The target is a bacterial DUF4160 domain-containing protein.

Target sequence: MPKVSEFLGISVYVYYEDHPPPHFHVVYSGDEAVILIDHLRVTRGRLPPRVFGLVLEWAFQHRLELGEVWRQAQAFEPLTRIPPLE

Starting antibody Fv, numbered sequentially along each chain: VH: EVQLVQSGAEVKKPGESLKISCKGSGYFFSVRFIGWVRQMPGKGLEWMGDIDTIDDKTTYSEKFKVQVTISADKSISTAYLQWSSLKASDTAMYYCAREKPLKLESPSGPLKYWGQGTLVTVSS VL: DIVMTQTPLSLSVTPGQPASISCRSSQSLLDSKGDNLLHWYLQKPGQSPQLLIYKASTRASGVPDRFSGSGSGTDFTLKISRVEAEDVGVYYCSQTLQTPHTFGQGTKVEIK

The predicted pose of the binder on its target:
Amino acid sequence: MPKVSEFLGISVYVYYEDHPPPHFHVVYSGDEAVILIDHLRVTRGRLPPRVFGLVLEWAFQHRLELGEVWRQAQAFEPLTRIPPLE
Amino acid sequence: EVQLVQSGAEVKKPGESLKISCKGSGYFFSVRFIGWVRQMPGKGLEWMGDIDTIDDKTTYSEKFKVQVTISADKSISTAYLQWSSLKASDTAMYYCAREKPLKLESPSGPLKYWGQGTLVTVSS
Amino acid sequence: DIVMTQTPLSLSVTPGQPASISCRSSQSLLDSKGDNLLHWYLQKPGQSPQLLIYKASTRASGVPDRFSGSGSGTDFTLKISRVEAEDVGVYYCSQTLQTPHTFGQGTKVEIK
Repeated sequence: MPKVSEFLGISVYVYYEDHPPPHFHVVYSGDEAVILIDHLRVTRGRLPPRVFGLVLEWAFQHRLELGEVWRQAQAFEPLTRIPPLE
Repeated sequence: EVQLVQSGAEVKKPGESLKISCKGSGYFFSVRFIGWVRQMPGKGLEWMGDIDTIDDKTTYSEKFKVQVTISADKSISTAYLQWSSLKASDTAMYYCAREKPLKLESPSGPLKYWGQGTLVTVSS
Repeated sequence: DIVMTQTPLSLSVTPGQPASISCRSSQSLLDSKGDNLLHWYLQKPGQSPQLLIYKASTRASGVPDRFSGSGSGTDFTLKISRVEAEDVGVYYCSQTLQTPHTFGQGTKVEIK
């Protein structure tokens, strides 16, 4: 539900009260994946290869921001938006 | 960070073959379009073509289509530009570049990341 | 092929003064989403080209705000509000709407 970034038709979400380990959700068209923040490994779902590569590049650029947004979600704070892939 | 490092300058004679390289840093290389741009001495920039590193599909400017071959080796994050038989008119600076993607399915974006260039000199 | 025509081809500017470079394409550069696939580069002496402006008017990351782009369709302009010594080099416009991607001839900017 809470969208924290969007680029190239790719949407990124971090949910309140989600279970550890820290992760984010990615939606593109009919595909969805759950990706660990610390290792950038898919734990659920799948993405087309080019979409996955773009998400990985974005996540490396914003690793610190993703970690902070996860902390905010666990603390029920407003989630900071993360800039799109540059 | 994204970096593109090209192979060193080359001095060749007409008729010789040559393969120059463009190595990308990090594993993001294998899901991108890599383009090649020529700059003849004292002249402007010319797009030669590109390669989609997912499926190795190449697109060439018609001017260069029979002149060069563009290829890639994903296992070492490297793109190549090669000639089977060099001409003196191939003397130029050659850049590899990676786009800032604007569309997922085609290389319609600007070239944001550039290699340092490879000077190729062909003289008898 | 889409022909890109730059004017002027050479520009000599007093430091602190504005500069303006025109780029015209032989056909519209609007894509189906209404974006202009026209980009501007600077090649400083002895360096690789660097991206300044993409999609006609969006500054690339790290580009000073004295650079601005405008225009649509076939007519585009790059403006430098106050030229600095570091702005010396050759400026190119480029289109990525269709292959082959094409560049303008370049505009050499120098300090007088």

Every structure and binding outcome described here is a computational prediction, not a measurement.

## Trial 1: T53P

Problem: What does heavy-chain T53P do in CDR-H2?

Solution: It is predicted to stabilize the complex, and this design becomes the parent for further substitutions. Neither side chain steadily touches the target, so proline may act through loop shape. Elsewhere, target E57 gains a hydrogen bond to the heavy-chain F28 backbone and loses its salt bridge with heavy-chain R98.

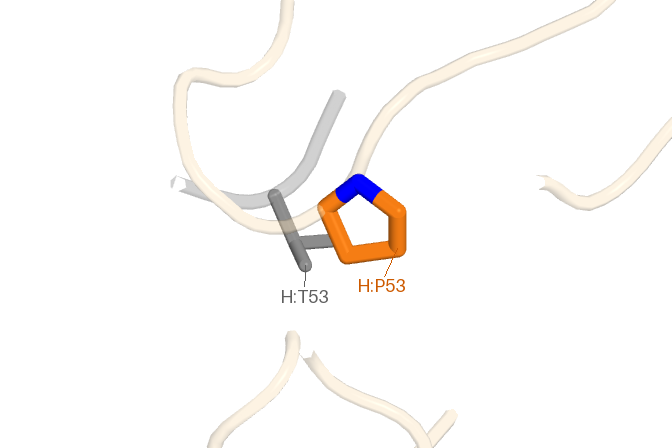
Heavy-chain T53P, with the old side chain gray and the new orange; target residues, otherwise blue, are too distant to appear. Only one of the repeated predictions is pictured each time, with dashes for its possible hydrogen bonds; the text counts only contacts that most of the models share.

## Trial 2: R32H

Problem: How does heavy-chain R32H fare in CDR-H1?

Solution: Histidine is predicted to stabilize the complex and is kept. Arginine touches target L54, forms a salt bridge with E57 and hydrogen-bonds to the E86 backbone. Histidine only hydrogen-bonds to target E57, so its advantage may be a more compact fit.

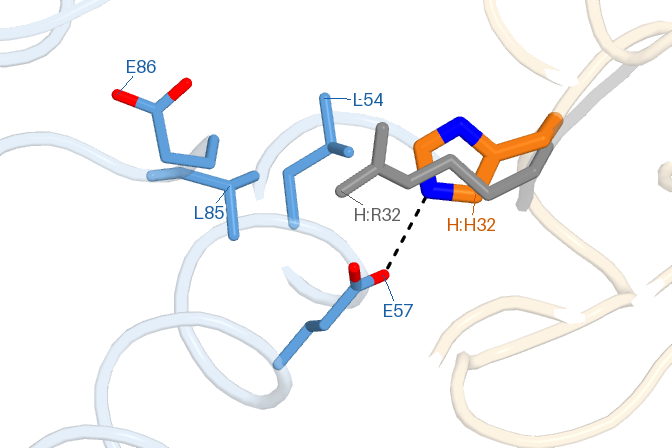
Heavy-chain R32H beside target L54, E57 and E86.

## Trial 3: I54E

Problem: What happens when heavy-chain I54E adds a charge to CDR-H2?

Solution: The substitution is predicted to destabilize the complex, so the parent stays. Packing against target R50 gives way to a salt bridge, which may not repay the cost of pulling water away from glutamate.

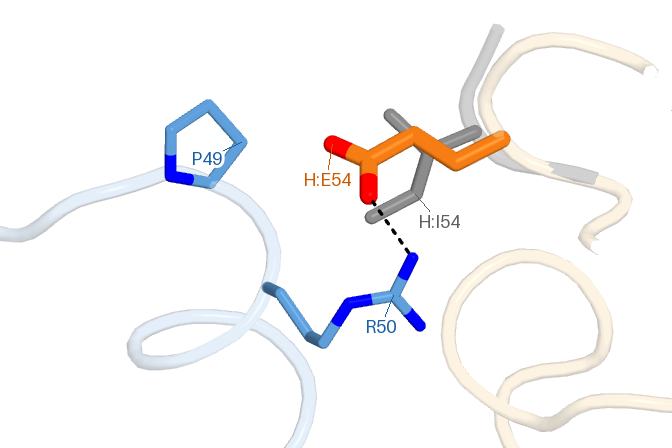
Heavy-chain I54E near target P49 and R50.

## Trial 4: V31I and H32R

Problem: What comes of combining heavy-chain V31I and H32R?

Solution: The pair is predicted to destabilize the complex and is dropped. Isoleucine keeps valine's backbone hydrogen bond to target R50 but stops packing against it, while arginine regains target L54 and the E57 salt bridge. Undoing trial 2 plausibly accounts for part of the loss.

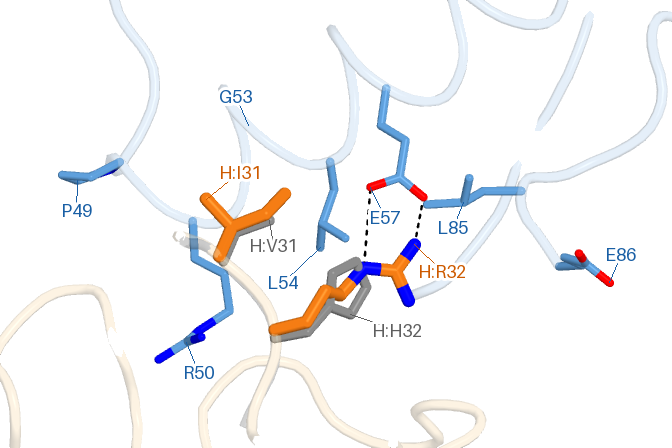
Heavy-chain V31I and H32R with target R50, G53, L54 and E57.

## Trial 5: I54T

Problem: Does heavy-chain I54T, polar but uncharged, suit CDR-H2?

Solution: Threonine is predicted to destabilize the complex and is discarded. A hydrogen bond replaces isoleucine's packing on target R50. As with glutamate, the result suggests a preference for nonpolar contact with arginine's long hydrocarbon stem.

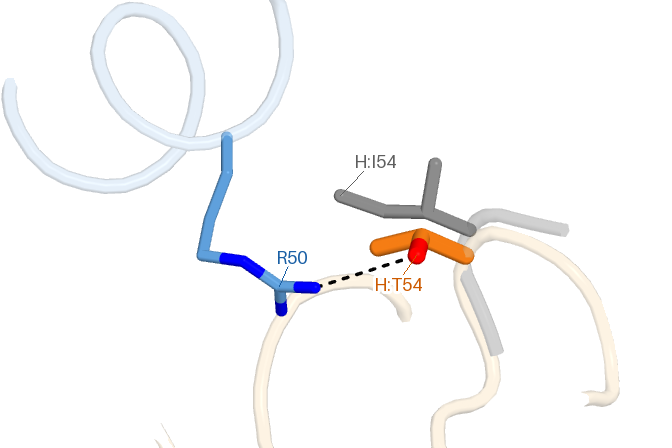
Heavy-chain I54T beside target R50.

## Trial 6: P101Y and L104K

Problem: How does CDR-H3 respond to heavy-chain P101Y and L104K?

Solution: Together they are predicted to destabilize the complex greatly, and the parent stands. Tyrosine keeps proline's contact with target L8, adds R50 and L54, and hydrogen-bonds to Y28. But where leucine touches target L8, I10, Y28 and L54, lysine retains only Y28. Putting a charge at this hydrophobic patch may outweigh tyrosine's gains.

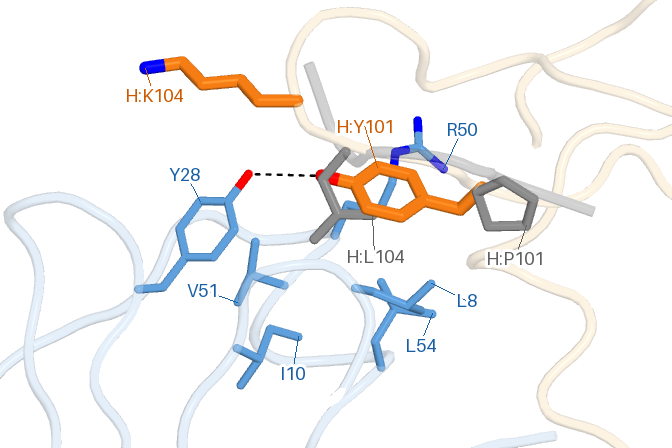
Heavy-chain P101Y and L104K among target L8, I10, Y28, R50 and L54.

## Trial 7: L104F and S108H

Problem: What about heavy-chain L104F with S108H?

Solution: This combination is predicted to destabilize the complex severely and is rejected. In the parent, leucine sits on the hydrophobic patch and serine has no steady target contact. Neither replacement can be placed reliably, so contacts cannot explain the result.

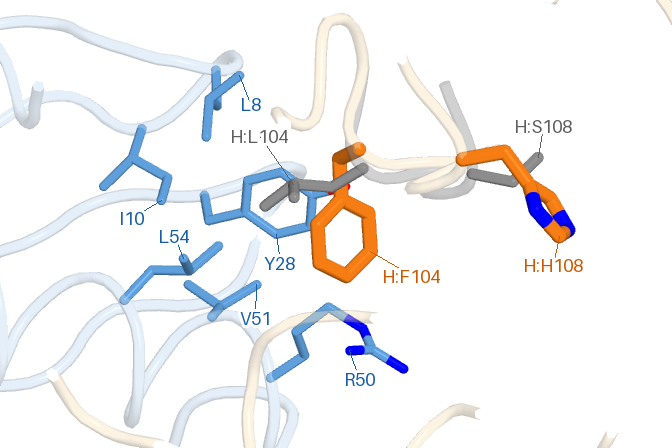
Heavy-chain L104F and S108H with target L8, I10, Y28 and L54.

## Trial 8: I54L and P101L

Problem: What do two leucines, heavy-chain I54L and P101L, change?

Solution: They are predicted to stabilize the complex, and both join the parent. Heavy-chain L54 reaches target P49 as well as R50, while heavy-chain L101 reaches target L54 as well as L8. Broader nonpolar packing may explain their joint gain, although heavy-chain L104 lets go of target L54.

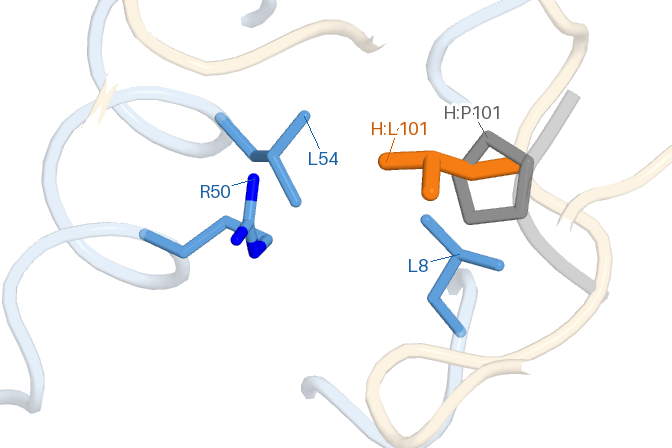
Heavy-chain P101L near target L8, R50 and L54.

## Trial 9: P53N and E99I

Problem: Do heavy-chain P53N and E99I make a difference?

Solution: The two are predicted to stabilize the complex and carry forward. Neither position steadily contacts the target before or after, suggesting an indirect effect on the loops. Heavy-chain E105 gains packing and a salt bridge with target R50. Heavy-chain L104 gains a backbone hydrogen bond to that arginine but loses target I10.

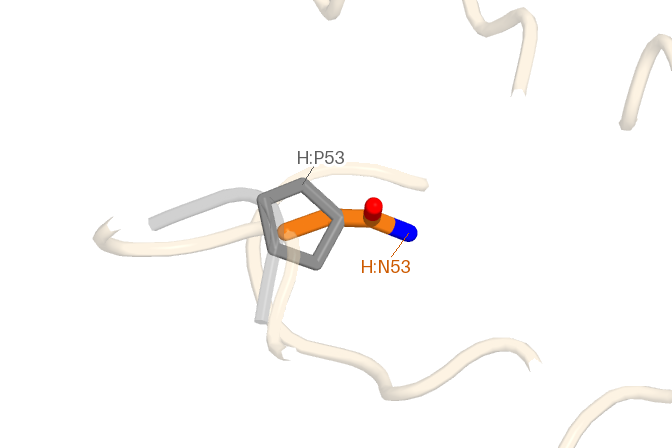
Heavy-chain P53N, with no target residue near enough to draw.

## Trial 10: H32Y

Problem: How does the larger ring of heavy-chain H32Y compare?

Solution: Tyrosine is predicted to destabilize the complex, so histidine stays. It preserves the hydrogen bond to target E57 and adds packing on target L54 and E57. However, heavy-chain L101 loses target L8, hinting that the extra bulk disturbs nearby packing.

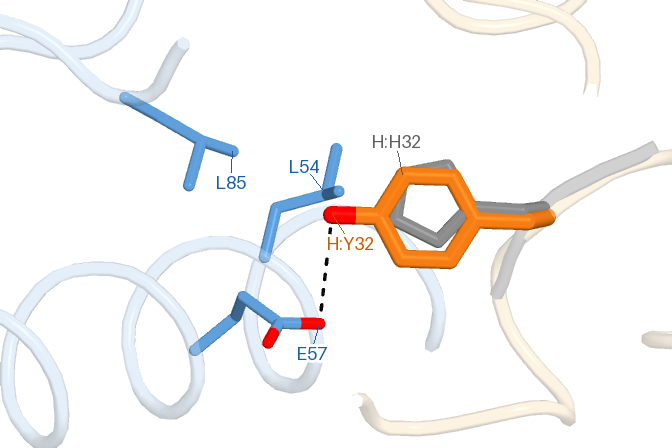
Heavy-chain H32Y beside target L54, E57 and L85.

## Trial 11: L54E and L101P

Problem: What follows from heavy-chain L54E and L101P?

Solution: These substitutions are predicted to destabilize the complex sharply, and neither is kept. Glutamate retains packing on target R50 and adds a salt bridge and a hydrogen bond to its backbone. Proline keeps target L8 but loses L54. Meanwhile, heavy-chain L104 loses its backbone bond to target R50, so looser CDR-H3 contact may contribute.

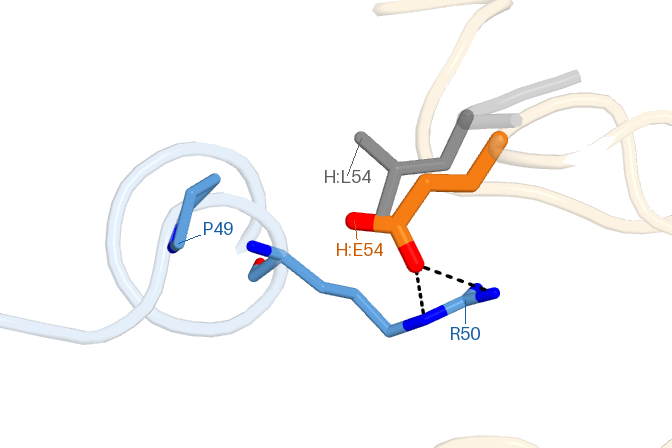
Heavy-chain L54E near target P49 and R50.

## Trial 12: D52K

Problem: What does reversing a charge with heavy-chain D52K do?

Solution: The reversal is predicted to destabilize the complex and is dropped. Aspartate forms a salt bridge with target R50. Lysine still touches that arginine but brings two positive charges together, probably turning attraction into repulsion.

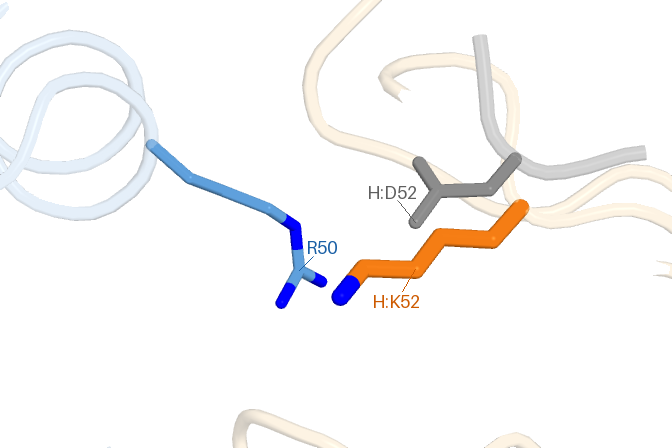
Heavy-chain D52K beside target R50.

## Trial 13: H32A

Problem: What if heavy-chain H32A removes the ring?

Solution: Alanine is predicted to destabilize the complex, leaving the parent unchanged. It makes no steady contact, and target E57 loses hydrogen bonds to both histidine and the heavy-chain F28 backbone. Given the arginine and tyrosine results, histidine seems large enough to reach without crowding.

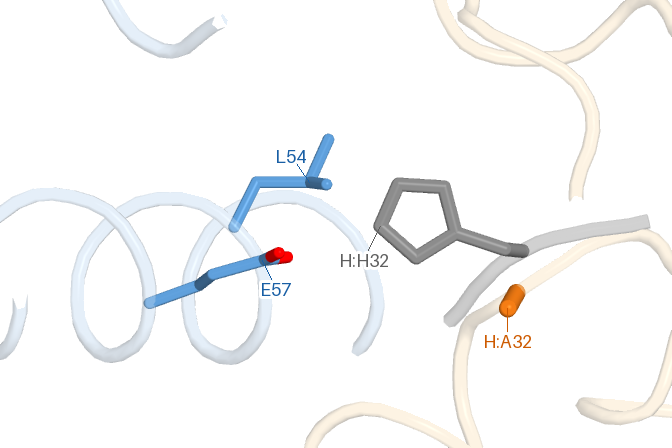
Heavy-chain H32A near target L54 and E57.

## Trial 14: F28N and V31N

Problem: How do heavy-chain F28N and V31N affect CDR-H1?

Solution: The asparagines are predicted to destabilize the complex and are set aside. Phenylalanine rests against target L56 and E57, whereas heavy-chain N28 only grazes E57. Heavy-chain N31 adds hydrogen bonds to target E57 and the G53 backbone but loses packing on R50. The new bonds apparently cannot replace the lost contacts.

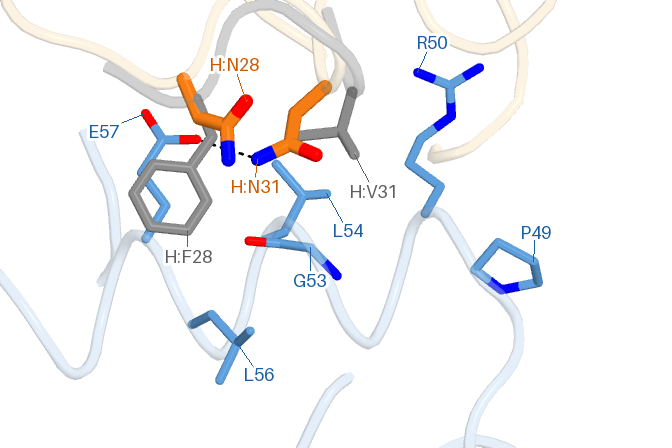
Heavy-chain F28N and V31N along target R50, G53, L56 and E57.

## Trial 15: L54D and L104F

Problem: Where do heavy-chain L54D and L104F lead?

Solution: They are predicted to destabilize the complex greatly and are not adopted. Aspartate adds a salt bridge with target R50, but heavy-chain E105 loses its own. Phenylalanine gains packing on target R50 and L54 while giving up L8 and the backbone bond to R50. The ring may fit poorly, though either substitution could be responsible.

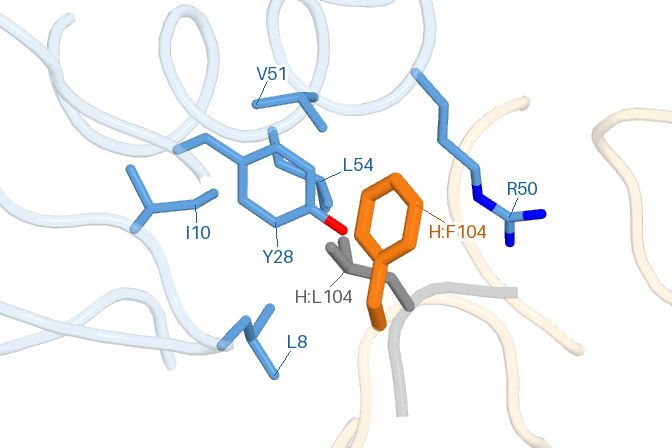
Heavy-chain L104F among target L8, Y28, R50, V51 and L54.

## The final design

The best design comes from trial 9. It carries heavy-chain R32H, T53N, I54L, E99I and P101L, which together are predicted to stabilize the complex greatly relative to the start.

Final sequence: VH: EVQLVQSGAEVKKPGESLKISCKGSGYFFSVHFIGWVRQMPGKGLEWMGDIDNLDDKTTYSEKFKVQVTISADKSISTAYLQWSSLKASDTAMYYCARIKLLKLESPSGPLKYWGQGTLVTVSS VL: DIVMTQTPLSLSVTPGQPASISCRSSQSLLDSKGDNLLHWYLQKPGQSPQLLIYKASTRASGVPDRFSGSGSGTDFTLKISRVEAEDVGVYYCSQTLQTPHTFGQGTKVEIK

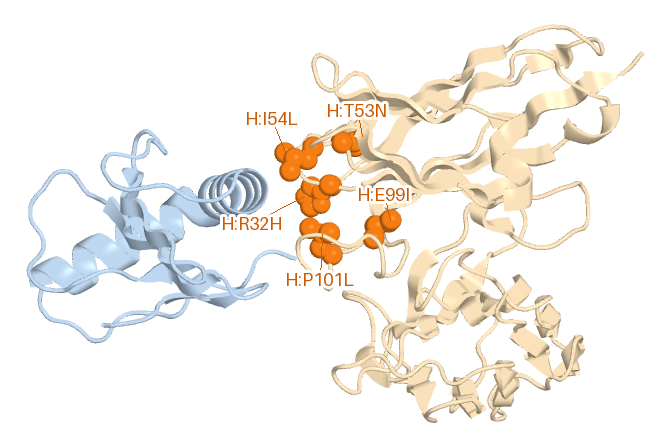
The final complex, with the target pale blue, the binder pale orange and changed side chains as orange spheres.

## What this target wants

The predictions favor surrounding target R50 with acidic side chains at heavy-chain 52 and 105 and nonpolar ones at heavy-chain 31, 33 and 54. Leucines at heavy-chain 101 and 104 cover the hydrophobic patch of target L8, Y28, V51 and L54. Aromatic heavy-chain F28 lies against target L56 and E57, compact heavy-chain H32 hydrogen-bonds to target E57, and heavy-chain K112 pairs with target E86.

On the heavy chain, the predictions argue against a positive charge at 52, polar or acidic residues at 54, and much larger or smaller residues at 32. Lysine or phenylalanine at 104 and asparagines at 28 and 31 also look unfavorable, though they appear only in paired substitutions. Where a nonpolar side chain already fits, the predictions favor keeping it over adding a salt bridge or hydrogen bond.